# Designing a minibinder against a Kaistia DUF982 protein

A tryptophan on a helix marks this site on a DUF982 domain-containing protein from Kaistia, among leucines and charged side chains. The starting design is an 88-residue minibinder that faces it with its second and third helices. All structures and effects on binding described here come from computation, not from laboratory measurement.

Target sequence, possibly one domain of the protein: MLDNMGDEFKPVHVWITAGTTQVVGDVVRAAEILLKHWPAEFANTDLHNAARLACLEAWQDDGEISAARDSFHAAAQEAGILAPDEVRPTRGTDPRRRRAPRRG

Starting design: SRSSKAERKIRRIVRKFYKRLFKELEKYIDEEGNISEEEFRRIIREIQLEGFNEFAEMPDIDSEDVRLFLYLAQQVYDEVKKKFLRRR

Each candidate alters the binder and is compared with the best design so far.

## 1. What does Q to M at position 74 do?

Predicted affinity rises sharply. On binder helix 3, Q74 hydrogen-bonds to target W59 and rests against it and Q60. Methionine gives up the bond but touches both residues, suggesting that a flexible, nonpolar side chain suits the tryptophan's surroundings better than an amide. Elsewhere, binder N53 gains a hydrogen bond to target N44. M74 is carried forward.

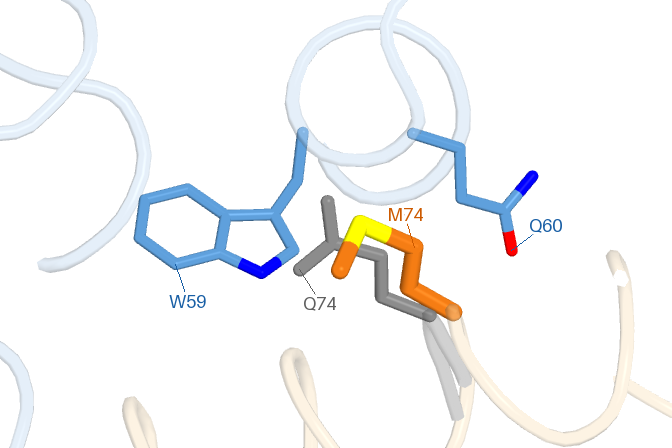
Q to M at position 74 beside target W59 and Q60, with the old side chain gray, the new one orange and target residues blue. Throughout, dashed lines are the polar contacts of just the one model drawn; some don't hold up in repeat predictions, and the text doesn't count them.

## 2. How do L to F at position 49 and Y to F at position 77 fare?

The modelled interface deteriorates severely, and the candidate has no reliable placement on the target. L49, on binder helix 2, had nestled against target N49, R52 and L53, while Y77, on helix 3, had touched Q60 and hydrogen-bonded to D62. Crowding at 49 or the missing hydroxyl at 77 could be responsible. Neither change is kept.

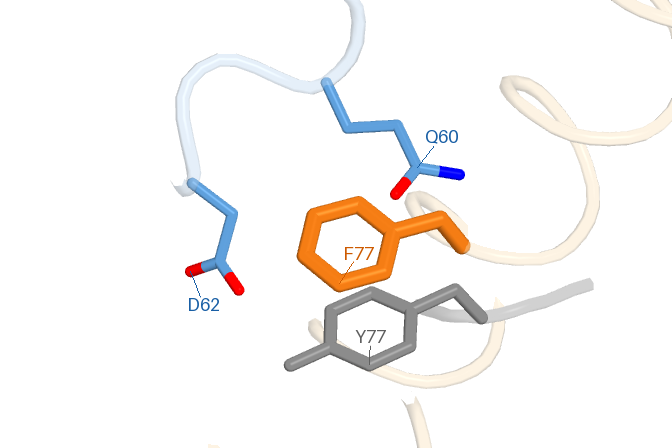
Y to F at position 77, with target Q60 and D62.

## 3. What follows from F to M at position 55 and L to A at position 70?

Predicted affinity falls, so both are dropped. Position 55, on binder helix 2, still touches target L35, and position 70, on helix 3, still touches W59. The smaller side chains probably cover this nonpolar surface less fully. Hydrogen bonds from binder N53 to target N44 and from binder S63 to target E32 also disappear.

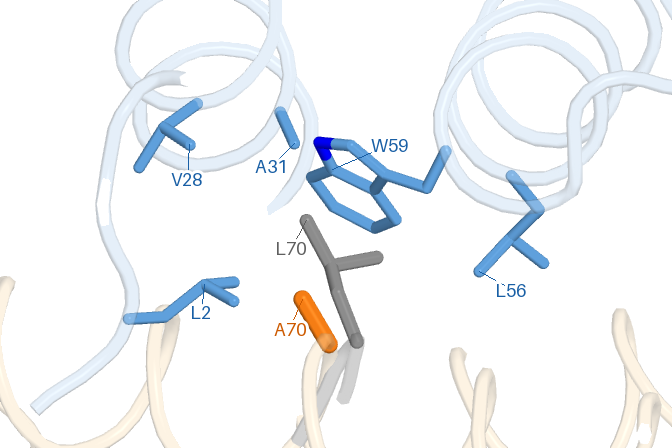
L to A at position 70, amid target L2, V28, A31, L56 and W59.

## 4. What is the effect of V to I at position 66?

The modelled interface deteriorates. Either side chain on binder helix 3 lies against target E32, so the extra carbon finds no new partner. Binder S63 loses its hydrogen bond to E32, although binder K81 gains a salt bridge with target D62. In this setting, the added bulk may disturb its neighbours. V66 stays.

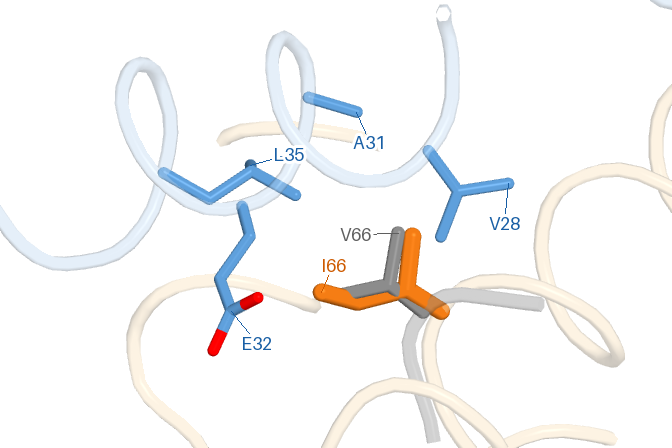
V to I at position 66, near target V28, A31, E32 and L35.

## 5. What happens with Y to K at position 77?

Predicted affinity falls. Lysine forms a salt bridge with target D62 and a hydrogen bond to Q60, but the tyrosine ring's packing against both is gone, as is binder R41's salt bridge to D62. The new charge may simply displace an existing partner while covering less surface. Y77 is retained.

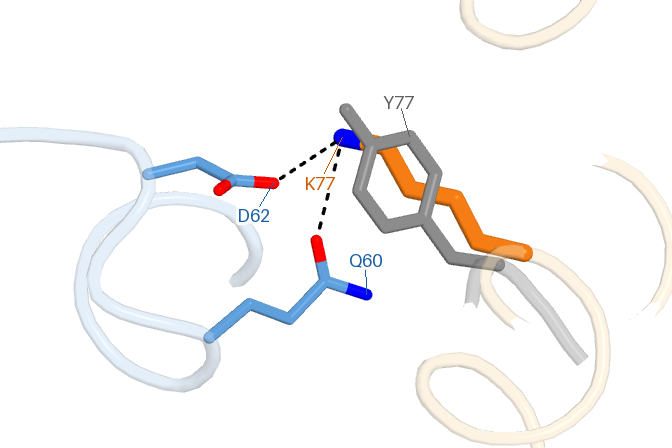
Y to K at position 77, with target Q60 and D62.

## 6. How about Q to S at position 48 and L to F at position 70?

The modelled interface deteriorates. Q48, on binder helix 2, lay against target L56 and hydrogen-bonded to Q60, whereas the short serine only grazes L53 and L56. F70 reaches beyond W59 to target A31, C55 and L56. However, binder R41 and Y77 both let go of target D62, and these losses may outweigh the wider packing. The pair is set aside.

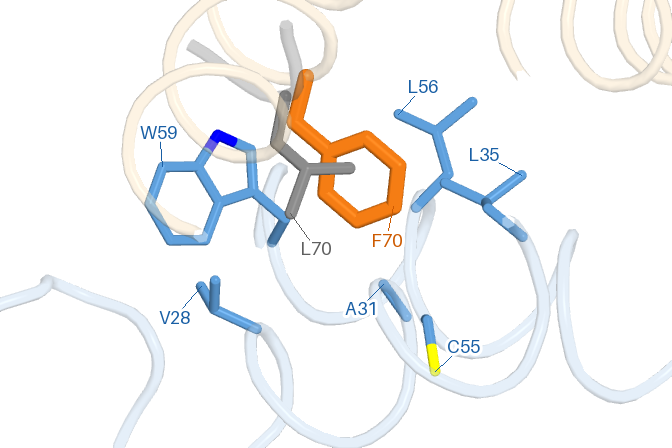
L to F at position 70, among target V28, A31, L35, C55, L56 and W59.

## 7. What comes of L to V at position 21 and L to F at position 70?

Predicted affinity rises, and both changes are kept. Position 21, on binder helix 1, has no lasting contact with the target in either form. F70 again spreads across target A31, C55, L56 and W59, now with the D62 contacts intact. The ring plausibly fills this nonpolar patch better than leucine, which points to S48 as the previous candidate's weakness, though an indirect contribution from V21 remains possible.

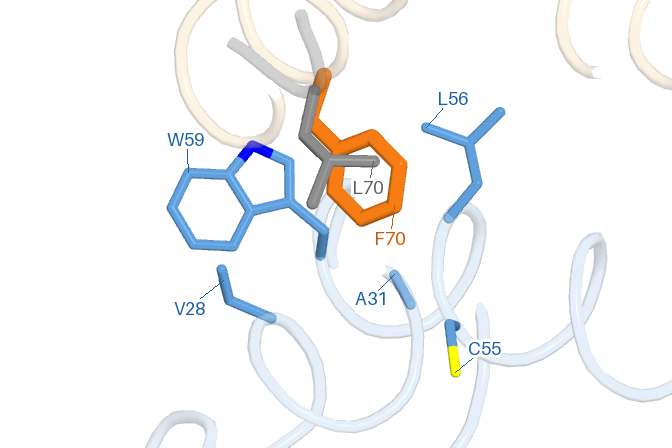
L to F at position 70, with target V28, A31, C55, L56 and W59.

## 8. What do V to R at position 66 and F to M at position 70 do?

Predicted affinity falls steeply, and no dependable binding arrangement emerges. Binder V66 had sat against target V28 and E32, next to the patch covered by F70. A long, charged arginine may fit poorly there, and methionine lacks the ring's broad face, but their effects cannot be separated. Both are discarded.

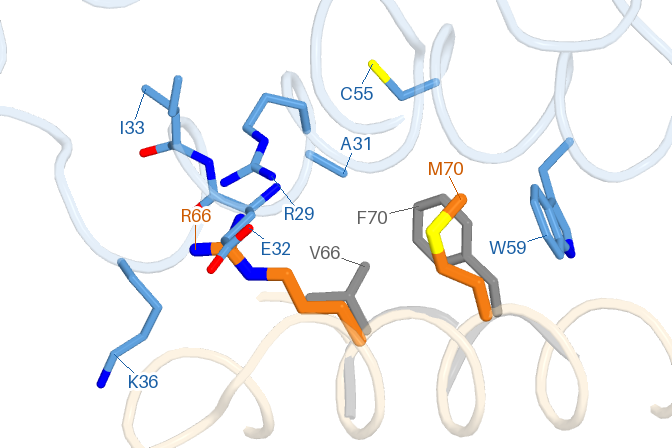
F to M at position 70 and V to R at position 66, laid onto the earlier design's pose, with target residues including A31, E32, C55 and W59.

## 9. How does L to V at position 49 turn out?

The modelled interface deteriorates greatly. Valine touches target N49 and L53 just as leucine does, while binder A56 slips off target L35 and binder V66 off V28. These shifts do not fully explain so large a drop. Since the candidate carrying F49 also fared badly, leucine's size and shape may matter here. L49 stays.

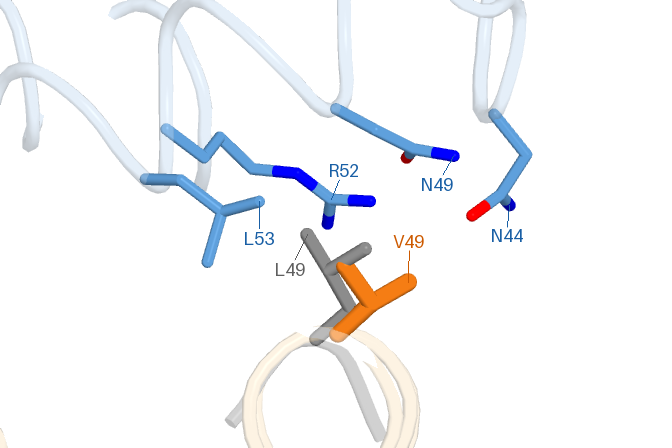
L to V at position 49, with target N44, N49, R52 and L53.

## 10. What about R to N at position 41 and Y to K at position 71?

Predicted affinity falls. R41, on binder helix 2, forms a salt bridge with target D62 that the short, neutral asparagine cannot replace, and binder Y77 loses its hydrogen bond to D62 too. Position 71, on helix 3, only brushes target W59 either way. Weaker pairing with the aspartate is the likelier cause, and neither change is adopted.

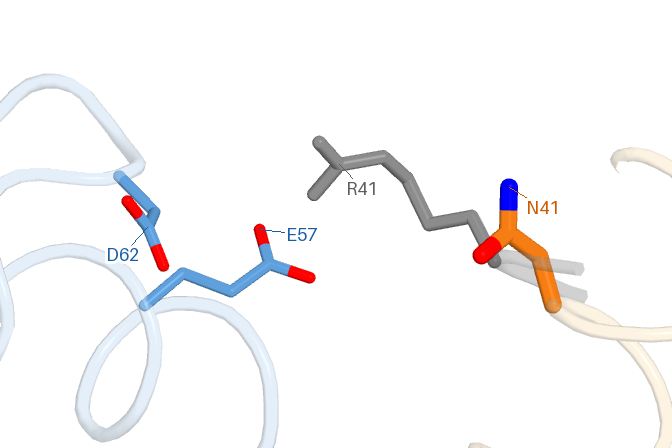
R to N at position 41, with target E57 and D62.

## 11. What results from R to H at position 41 and F to K at position 52?

The modelled interface deteriorates drastically, leaving the binder's position uncertain. Histidine is shorter than arginine and mostly neutral, an unlikely substitute opposite target D62. F52, on binder helix 2, had lain among target L35, R52, L53 and L56, where lysine would put a positive charge beside leucines and an arginine. Either change could do the damage, and both are dropped.

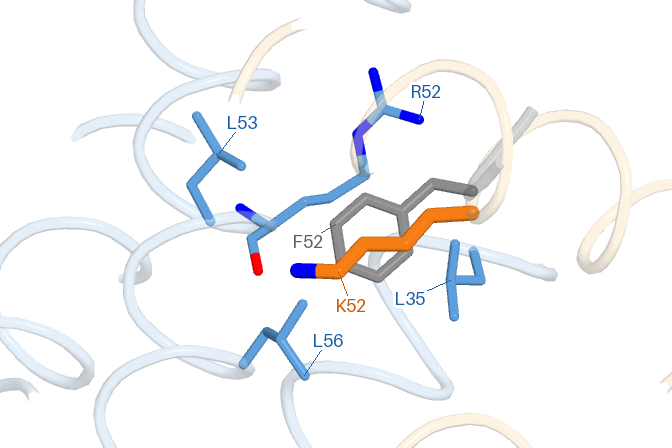
F to K at position 52, laid onto the earlier design's pose, with target L35, R52, L53 and L56.

## 12. How do N to D at position 53 and S to R at position 63 play out?

Predicted affinity rises. On binder helix 2, D53 keeps the hydrogen bond to target N44 and turns the one with R52 into a salt bridge. On helix 3, R63 replaces serine's hydrogen bond to target E32 with a salt bridge and stretches along V28 and R29, despite the latter's like charge. Better charge matching and added packing may both help. The two changes go forward together.

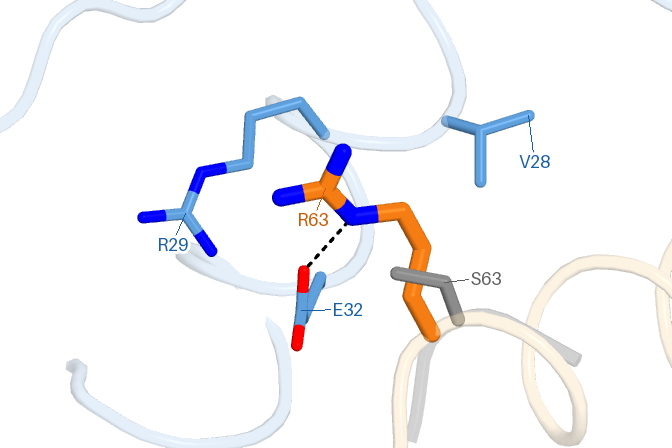
S to R at position 63, with target V28, R29 and E32.

## 13. What happens with F to L at position 52 and V to I at position 66?

The modelled interface improves, and both are kept. Binder L52 holds on to target L35 and R52 but releases L53 and L56, while I66 adds target A31 to its contacts with V28 and E32. Binder Q48 gains a hydrogen bond to target Q60, and binder R67 and Y71 reach target W59 and L2, respectively. I66 alone was unfavorable earlier, so its value seems to depend on its neighbours, perhaps the smaller L52 or the intervening changes.

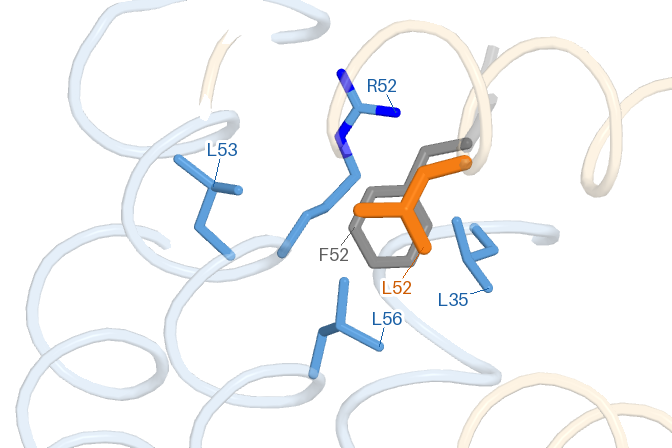
F to L at position 52, with target L35, R52, L53 and L56.

## 14. What do I to L at position 61 and L to P at position 68 bring?

Predicted affinity falls. In the binder loop before helix 3, position 61 trades packing against target K36 for a backbone hydrogen bond to it. P68 loses leucine's contact with target L2, binder Y71 also leaves L2, and binder F70 leaves target C55. Proline lacks a backbone amide hydrogen and may distort helix 3. Neither change is retained.

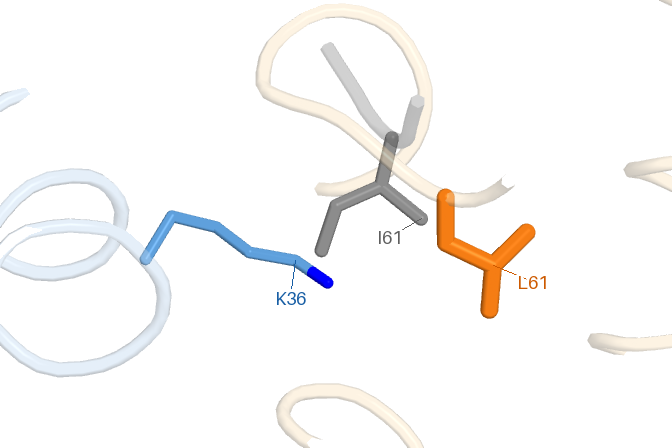
I to L at position 61, beside target K36.

## 15. How do E to D at position 64 and R to Y at position 67 fare?

The modelled interface deteriorates. Position 64, on binder helix 3, makes no persistent target contact either way. Nearby R67 spans target L2, V28 and W59, whereas tyrosine touches only W59, and binder I66 loses target A31. Arginine's long, flexible chain may follow this surface better than a rigid ring. The best design so far stands.

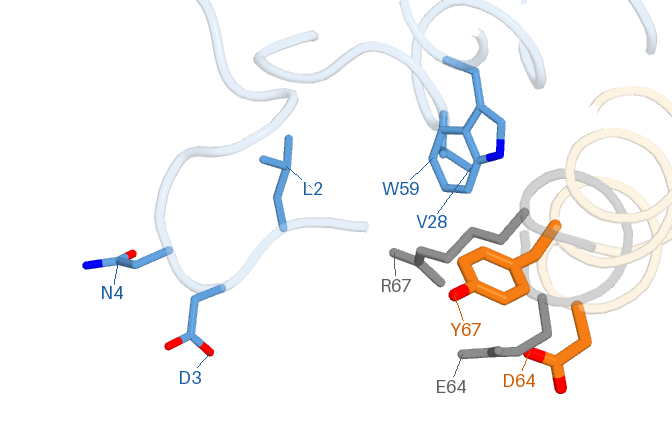
R to Y at position 67 and E to D at position 64, with target L2, D3, N4, V28 and W59.

## 16. What does R to K at position 63 do?

Predicted affinity is essentially unchanged. Lysine lies along target V28, R29 and E32, still close to R29's positive charge, but without the salt bridge to E32. That particular bridge therefore seems dispensable when a long, positive side chain covers the spot. R63 remains.

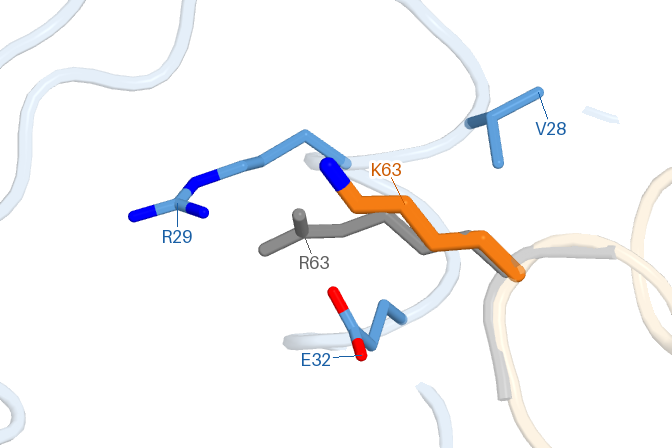
R to K at position 63, with target V28, R29 and E32.

## 17. What follows from R to P at position 67 and M to I at position 74?

Predicted affinity falls sharply. P67 touches target V28 but gives up L2 and W59, and binder Y71 loses W59 as well. I74 keeps its contact with W59 and adds Q60. A proline disrupting helix 3 is a plausible cause, although the branched isoleucine may contribute. Both are discarded.

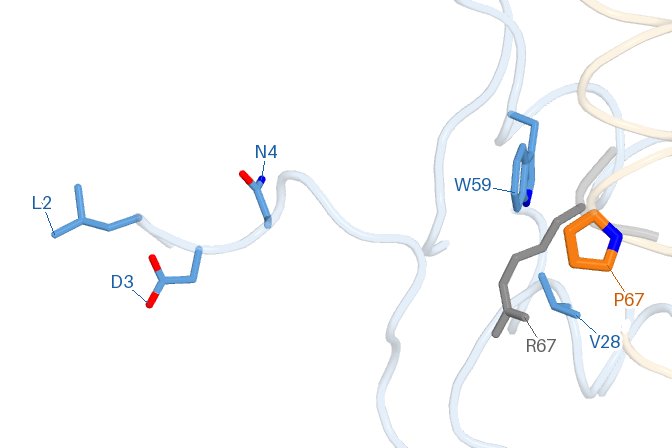
R to P at position 67, with target L2, D3, N4, V28 and W59.

## What does this target want from a binder?

The best design overall is candidate 13, whose predicted affinity is far above that of the start and whose interface is modelled with confidence. It carries V21, L52, D53, R63, I66, F70 and M74.

Final design: SRSSKAERKIRRIVRKFYKRVFKELEKYIDEEGNISEEEFRRIIREIQLEGLDEFAEMPDIDREDIRLFFYLAMQVYDEVKKKFLRRR

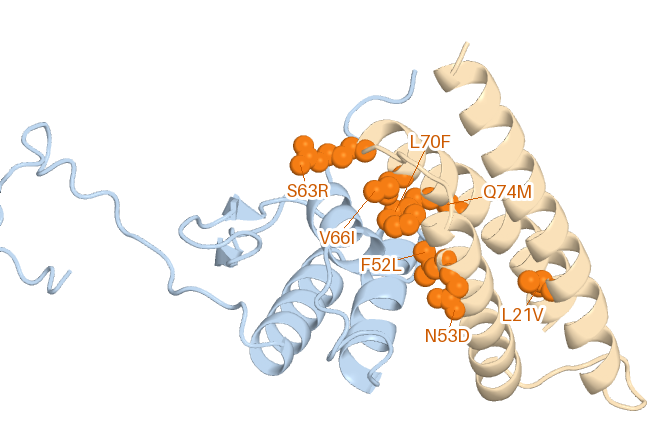
The final complex, with the target pale blue, the binder pale orange and side chains that differ from the start as orange spheres.

The predictions favor broad, mostly nonpolar coverage of target W59 and its surroundings by binder helix 3: an aromatic ring at 70, methionine at 74 and a long arginine at 67, with I66 alongside when its neighbours suit it. On binder helix 2, they favor leucine at 49 and nonpolar side chains at 52 and 55 against target L35, plus a glutamine at 48 that reaches target Q60.

Around this core, the favored designs match the target's charges, with binder R41 and Y77 at target D62, an acid at binder 53 opposite target R52, and arginine or lysine at binder 63 beside target E32. The predictions argue against prolines in helix 3, positive charges at 52 or 66, resizing L49, and shortening 41, 48 or 70. Apart from the valine at 49, these warnings come from paired changes, so the blame on any one residue is an inference.